Mutational analysis of a minibinder against a Microbacterium SMI1/KNR4 family protein

The target is an SMI1/KNR4 family protein from Microbacterium, with the sequence: MRADRATGLDAVDHRLRDLPASVRELSGDVTAFDARRAVAETRERQDPIYWVDLEVAADWFLIGDNGQGDEWWLGPRGDVWFLDHTEGERSVSRLQAMHLSVTEWIMTGHLLGAFEQIDEPTDLDVARLRAGMEAISPELTARWPYAPV

The starting 65-residue minibinder has the sequence: SERKRALLEALDEYFSNKIEKVDDPERKKKLEEFKRKLMEELAKSPKSYSEIFEEFLDKIRKKMS

Predicted complex (target, then binder):
Amino acid sequence: MRADRATGLDAVDHRLRDLPASVRELSGDVTAFDARRAVAETRERQDPIYWVDLEVAADWFLIGDNGQGDEWWLGPRGDVWFLDHTEGERSVSRLQAMHLSVTEWIMTGHLLGAFEQIDEPTDLDVARLRAGMEAISPELTARWPYAPV
Amino acid sequence: SERKRALLEALDEYFSNKIEKVDDPERKKKLEEFKRKLMEELAKSPKSYSEIFEEFLDKIRKKMS
């Protein structure tokens, strides 16, 4: 099953494979793993010490993090979910649905990265960021786990 | 730059996925042509990374509506 899932990830998420190492830190919130790292990091977290529902977790892939312990997961339906590392037991019920494809998640990372490069951002810059996120996915600004959105 | 190229590839894929959902083959063909022209324009653009992103999202929203 991991071999089948990893093959599926490679076939669907070529942008994870093809994203240059220098670009993988898309923003402060989003570091995207290549497919090899995604498989390796996911395997490490299939240990029972990490998940109360290990069999369910085997259908999920860790595809990124925020560099501080929070995690971005690819769910069985091909959508992105978020895990806040400071909250409770590690179970699938604690994953927050982002309603993003991998492509949309990468785009959001790029958008946030572009915002972070703005020297002394204005209220208009924030409004543009929020508008961009809403254009990627409706209600994304409400779901996003970090400021300034 | 490498980061700009990565952005443009992500934008291209995003638009391709939206076009794939279009039922009418003739409209799909026109949207693919529009996408190709848009991506060429953005690749040559001297605009900032943020401005390229904003232009892309605005143009596809208007074209797809």

All structures and effects on binding described here are computational predictions, not measurements.

In round 1, A10G+F53Y is predicted to be a large loss for binding. In the starting design, binder F53 in helix 3 rests against target M107, H110, L111 and I136, while binder A10 in helix 1 only grazes the target. The variant cannot be placed with confidence. A buried hydroxyl or a helix loosened by glycine could be responsible, and the start remains the running best.

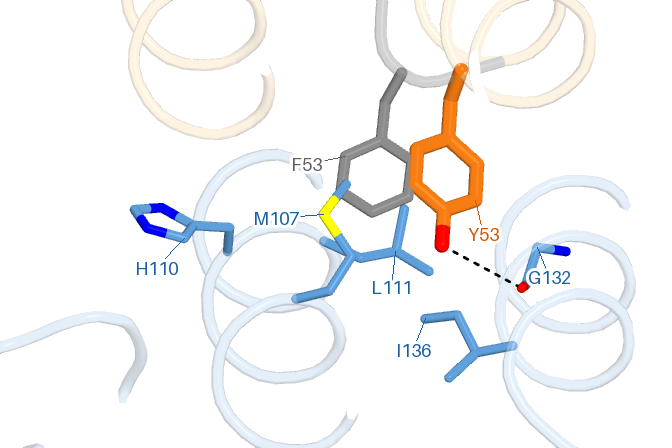
F53Y beside target M107, H110, L111 and I136, with the old side chain gray, the new one orange and target residues blue. Here and below, any dashes link polar atoms that lie close in one sampled model; a bond that most other predictions lack is treated as absent in the text.

For S50F in round 2, the computed verdict on binding is favorable. Binder S50 in helix 3 scarcely reaches target A114, whereas F50 lies against target L111, A114, F115, I118, R128 and L129. The binder also shifts, rearranging its helix 1 contacts. The ring probably helps by covering a largely hydrophobic patch that serine leaves open. S50F is carried forward.

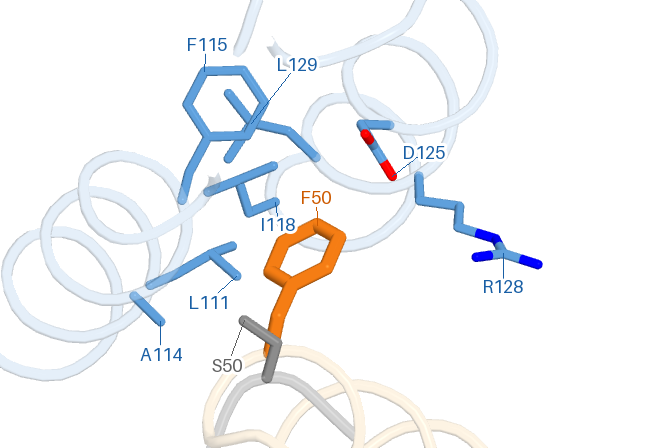
S50F among target L111, A114, F115, I118, R128 and L129.

The E13W+L57A variant of round 3 is predicted to associate with the target far less readily than the running best. Binder E13 sits near the like-charged target D18, and binder L57 covers target G132 and A135. No reliable binding mode emerges. Any relief of repulsion may be outweighed by the bulk of tryptophan or the loss of leucine packing.

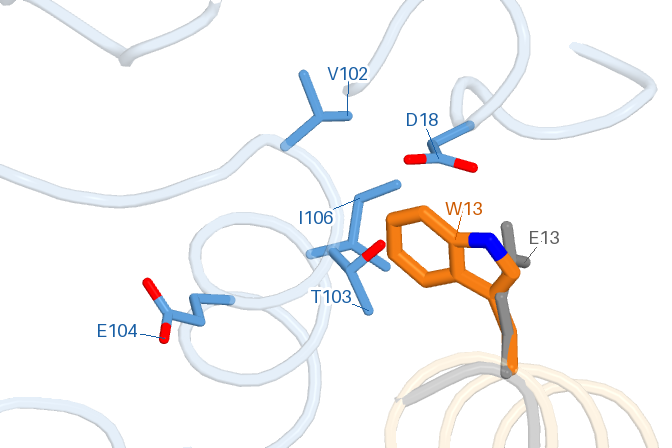
E13W, overlaid on the earlier design's pose, near target D18, T103 and E104.

In round 4, the L57I variant is expected to bind much worse. Leucine's contacts with target G132 and A135 give way to an uncertain placement of the whole binder. Because the two side chains match in size and are both hydrophobic, shape is the likely issue: branching near the backbone may fit poorly against these small target residues.

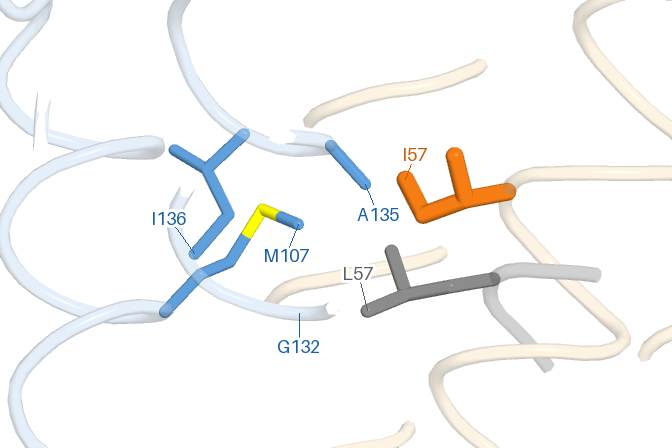
L57I facing target M107, G132, A135 and I136.

Introduced in round 5, E13Y+Y14A is a major setback for modelled binding. Binder Y14 in helix 1 lies across target T103, E104 and M107, and the variant has no dependable bound arrangement. Removing that ring is a plausible cause, although its effect cannot be separated from that of the new tyrosine next door.

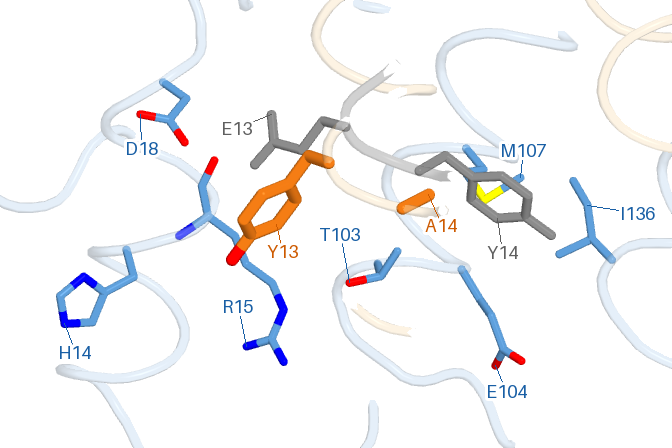
E13Y+Y14A with target R15, D18, T103, E104 and M107.

Round 6 tests E54Y+L57F, and the prediction is strongly unfavorable. Binder E54 forms a salt bridge with target R128 that tyrosine cannot reproduce, and phenylalanine may be too bulky where binder L57 meets target G132 and A135. The variant's position on the target is too uncertain to distinguish these explanations.

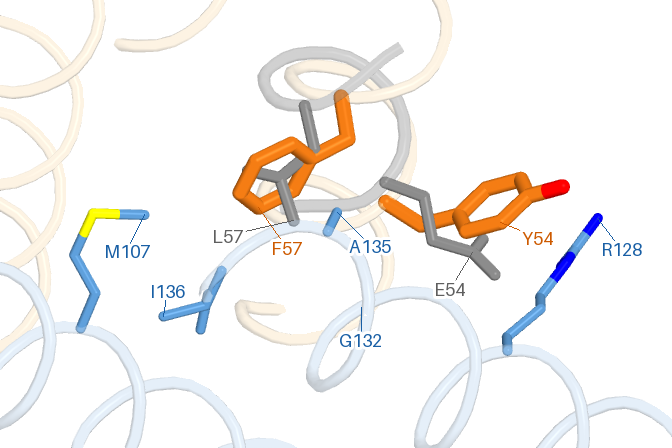
E54Y+L57F opposite target R128, G132, A135 and I136.

In round 7, F50K is a large predicted loss for binding. Lysine replaces the ring that covers the patch around target L111, F115 and L129, and no convincing complex results. A positive charge is probably ill suited to this nonpolar surface, especially with target R128 alongside.

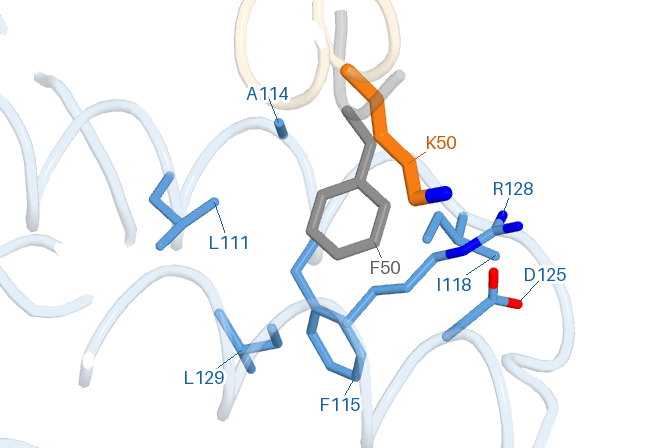
F50K among target L111, F115, I118, R128 and L129.

For R3M+E54R in round 8, the computed verdict is strongly unfavorable. Binder R3 only brushes target L26, G113 and Q117 in the running best, while binder E54 pairs with target R128. The variant finds no well-defined site. Repulsion between the new arginine and target R128 is a reasonable explanation, though the pair does not isolate it.

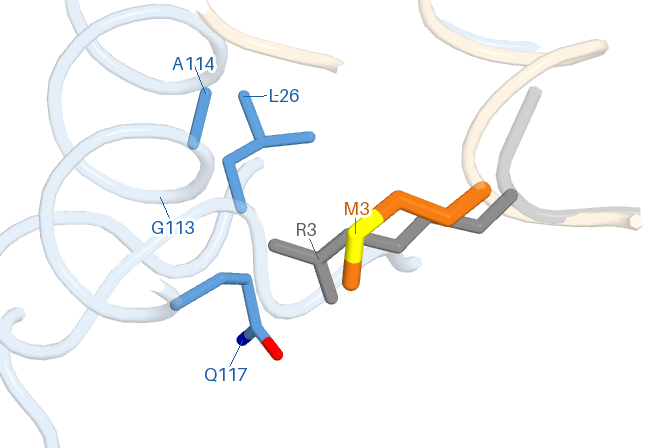
R3M, overlaid on the earlier design's pose, near target L26, G113 and Q117.

The L11M+Y14F variant of round 9 is predicted to associate far more readily than the running best. Binder M11 keeps leucine's contact with target M107. Binder F14 retains target T103, E104 and M107 and adds I136, while binder E13 now meets target T103. Dropping the hydroxyl and adding a flexible methionine may let helix 1 seat more snugly. Neither mutation can be credited alone, and both are carried forward.

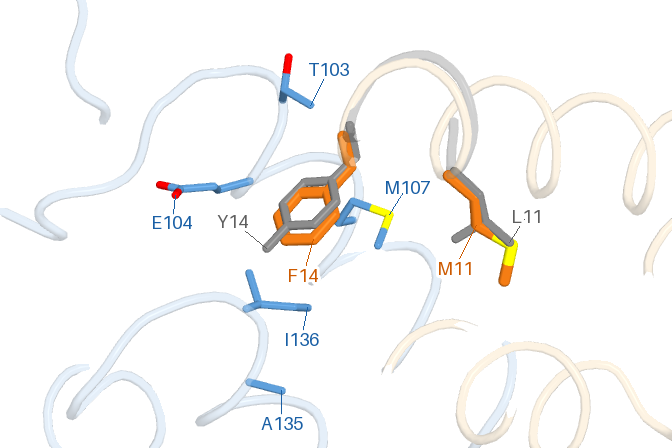
L11M+Y14F against target T103, E104, M107 and I136.

In round 10, the M11F+E54P variant is expected to bind much worse. Binder F11 still touches target M107, and binder P54 touches target R128 but forms no salt bridge. The binder shifts, making some new contacts while its F53 leaves target H110 and its F56 leaves target M107. Proline may distort helix 3, and the larger residue at position 11 may add strain.

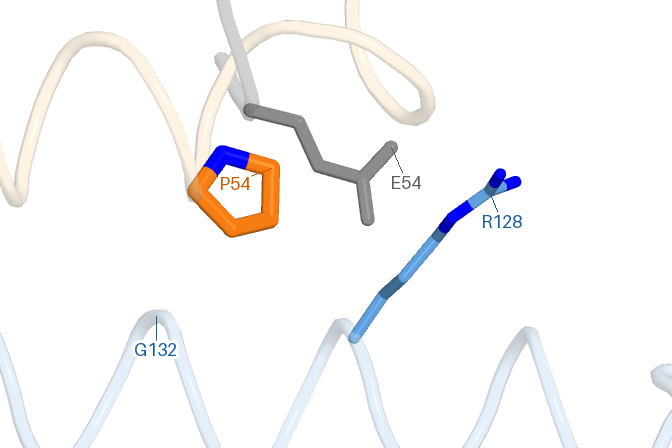
E54P beside target R128 and G132.

Introduced in round 11, L57E is a major setback for predicted binding. Glutamate keeps the contact with target A135 but loses G132, and binder F53 and F56 disengage from target H110 and M107, respectively. A carboxylate is probably costly to bury on this uncharged stretch of target helix.

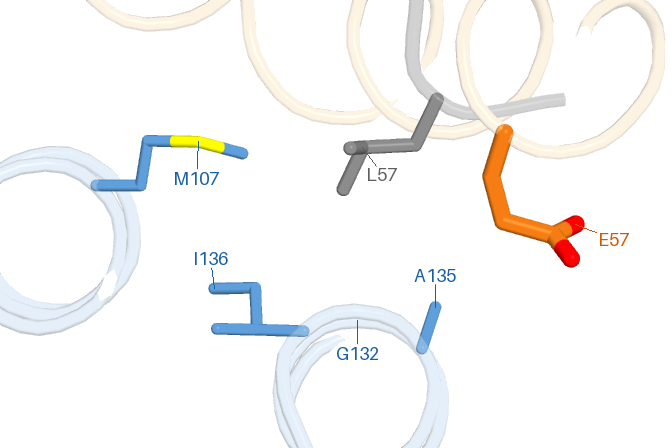
L57E facing target M107, G132, A135 and I136.

Round 12 tests M39I+F53I, and the prediction is favorable. Binder I53 keeps target H110 and L111 but gives up phenylalanine's contact with M107. Binder position 39, in helix 2, has no consistent target contact before or after. The contacts do not explain the gain, which could reflect a better fit or altered packing within the binder. Both mutations join the running best.

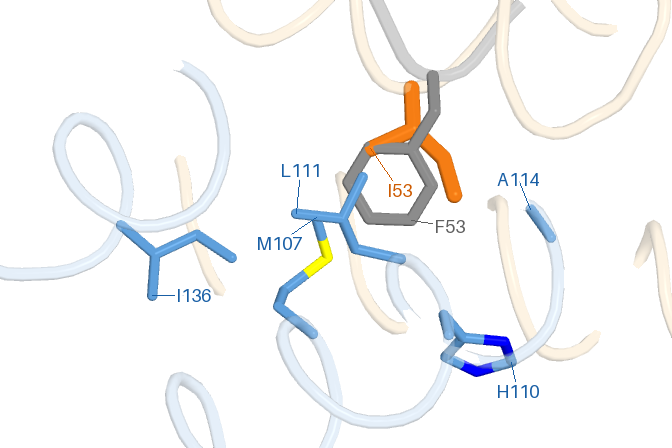
F53I with target M107, H110, L111 and A114.

In round 13, Y49I+F50V is a large predicted loss for binding. Binder I49 engages target A114 more fully than tyrosine does, but V50 reaches only A114, abandoning target L111, F115, I118, R128 and L129. Contacts near the binder's N-terminus also rearrange. Valine appears too short for the patch, although the neighboring mutation may contribute.

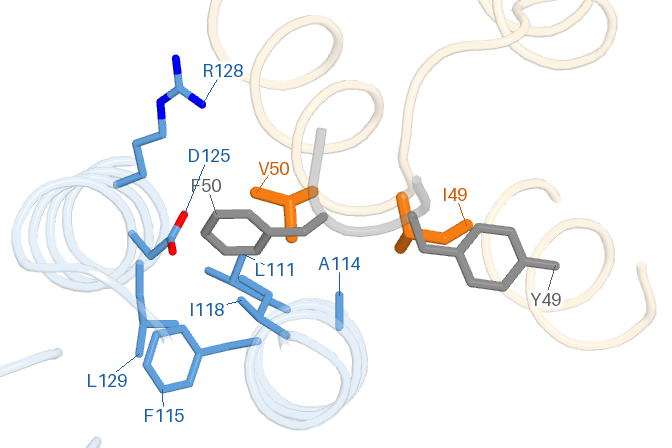
Y49I+F50V near target L111, A114, F115, I118 and L129.

For Y49N+I60V in round 14, the computed verdict is neutral. Binder position 49 only skims target A114 with either side chain, and position 60 makes no persistent target contact in either design. Both positions seem to contribute little to the interface, and the running best is unchanged.

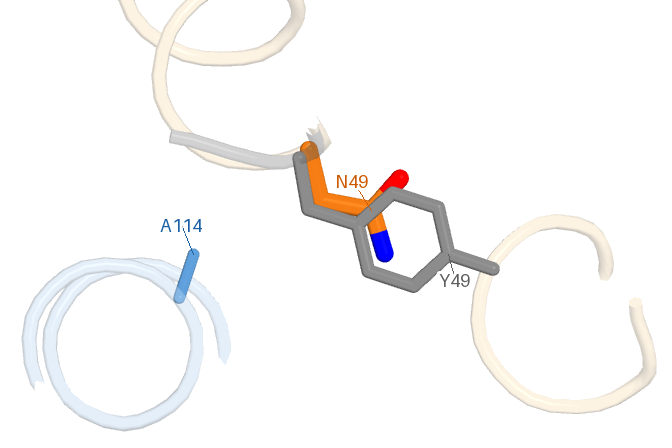
Y49N next to target A114.

The R3A variant of round 15 is predicted to associate about as readily as the running best. Binder R3 lies against target V23 and hydrogen bonds to the backbone of target E25, whereas alanine hardly reaches V23. Binder E13 gains a salt bridge to target R15 as binder E54 loses its bridge to target R128. These polar contacts appear dispensable or interchangeable, and R3A is not retained.

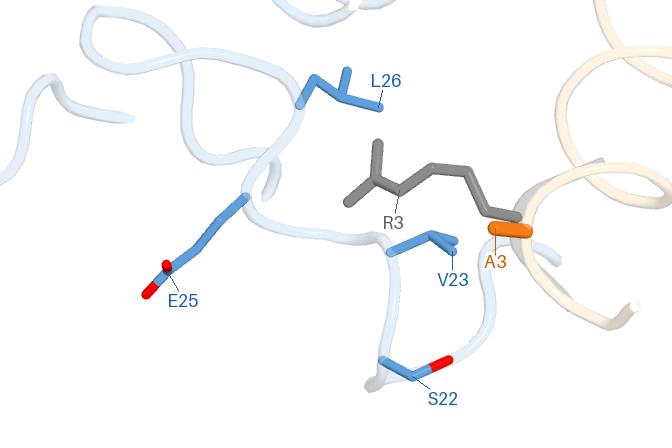
R3A near target S22, V23, E25 and L26.

In round 16, the I53R+E54M variant is expected to bind much worse. It puts a charge where binder I53 meets target H110 and L111 and removes the acid that pairs with target R128. No trustworthy complex is obtained. Since round 15 tolerates loss of that salt bridge, burying arginine is the likelier problem, though it is not tested alone.

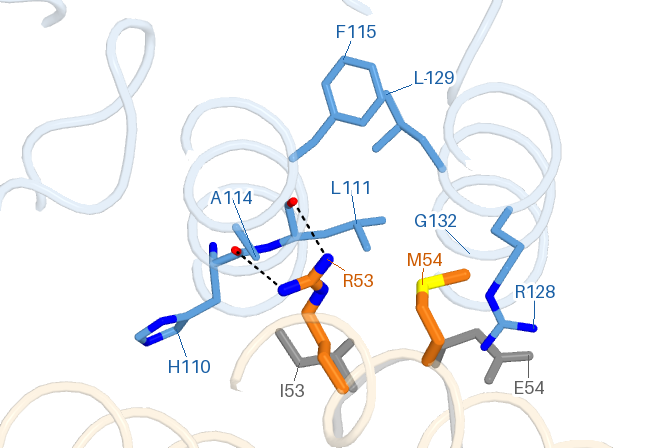
I53R+E54M opposite target H110, L111, R128 and L129.

Introduced in round 17, A10M+E13H is a neutral change for modelled binding. Binder M10 packs against target T103, I106, M107 and H110, which alanine only grazes. However, H13 has a looser contact with target T103 than glutamate does, and binder R3 loses its hydrogen bond to target E25. Gains and losses may cancel, and neither mutation is kept.

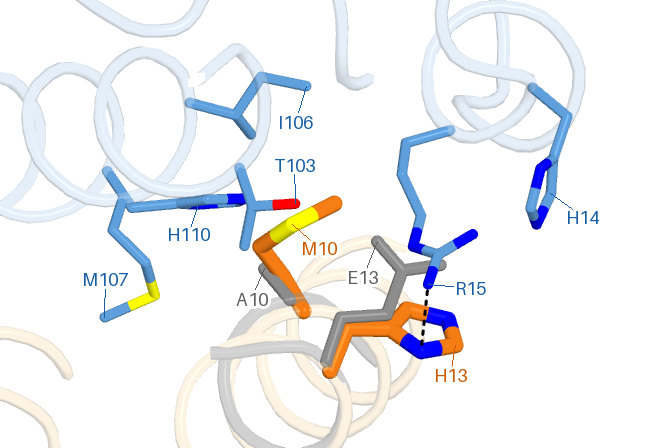
A10M+E13H with target R15, T103, I106, M107 and H110.

Round 18 tests F50L+F56V, and the prediction is strongly unfavorable. Of the patch that binder F50 covers, leucine retains only target R128, while binder V56 loses phenylalanine's contact with target M107. A new salt bridge from binder K18 to target E104 apparently cannot compensate for the reduced packing and the contacts lost at the binder's N-terminus.

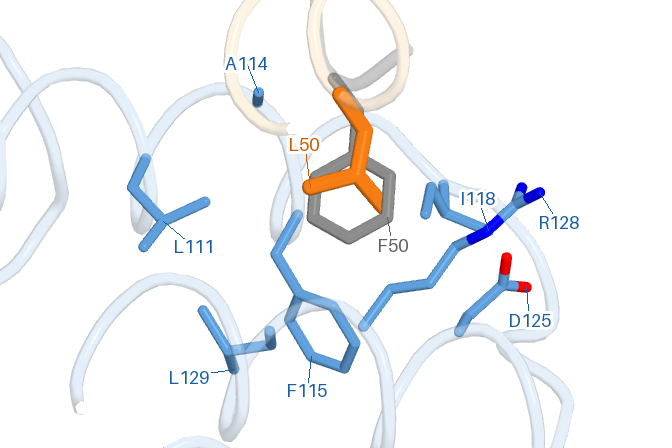
F50L among target L111, F115, I118, R128 and L129.

In round 19, F14M is predicted to make little difference to binding. Methionine keeps target M107 and I136 but releases T103 and E104. Binder L7 and A10 gain contact with target M107, while binder L57 loses target A135. A sizeable hydrophobic side chain seems sufficient here even without a ring, and the running best stands.

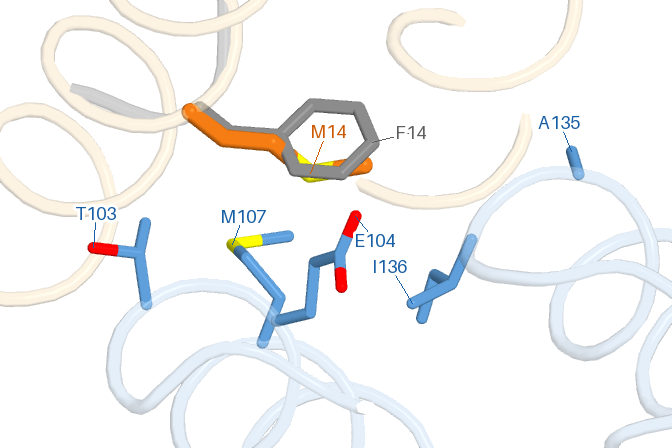
F14M against target T103, E104, M107 and I136.

The best design overall is that of round 12, which carries L11M+Y14F+M39I+S50F+F53I. It is predicted to bind far better than the start, with a confidently modelled interface, and its sequence is: SERKRALLEAMDEFFSNKIEKVDDPERKKKLEEFKRKLIEELAKSPKSYFEIIEEFLDKIRKKMS

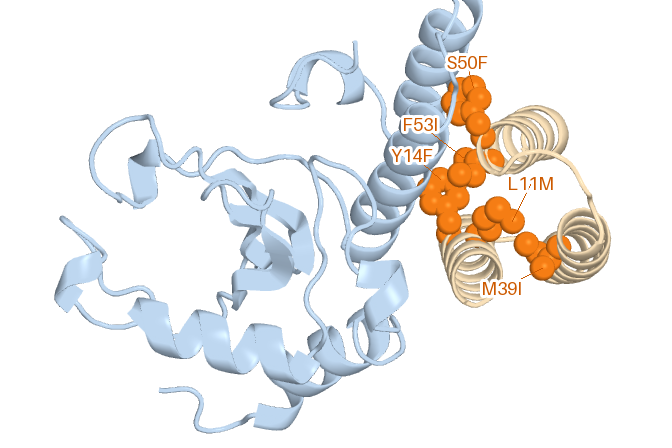
The final complex, with the target pale blue, the binder pale orange and side chains that differ from the start as orange spheres.

The predictions favor a binder whose helices 1 and 3 lay well-fitted hydrophobic side chains on the target's helical face. The clearest preference is for phenylalanine at binder position 50, spanning the patch around target L111, F115, I118 and L129. Leucine is favored at position 57, against target G132, A135 and I136, where even isoleucine fares poorly. Position 14 suits phenylalanine or methionine reaching target M107 and I136. Binder M11 and F56 on target M107, and I53 on target H110 and L111, complete this surface, although their individual contributions are not isolated. Glutamate at binder position 54, opposite target R128, is the safer choice: every replacement fares badly, but always alongside another mutation.

Binder positions 3, 49 and 60 tolerate some smaller side chains, and added contacts do not guarantee a predicted gain. The predictions disfavor charged residues at positions 50 and 57 and, on the weaker evidence of paired mutations, smaller aliphatic residues at 50, alanine at 14, tyrosine or arginine at 53, and glycine or proline within the binding helices.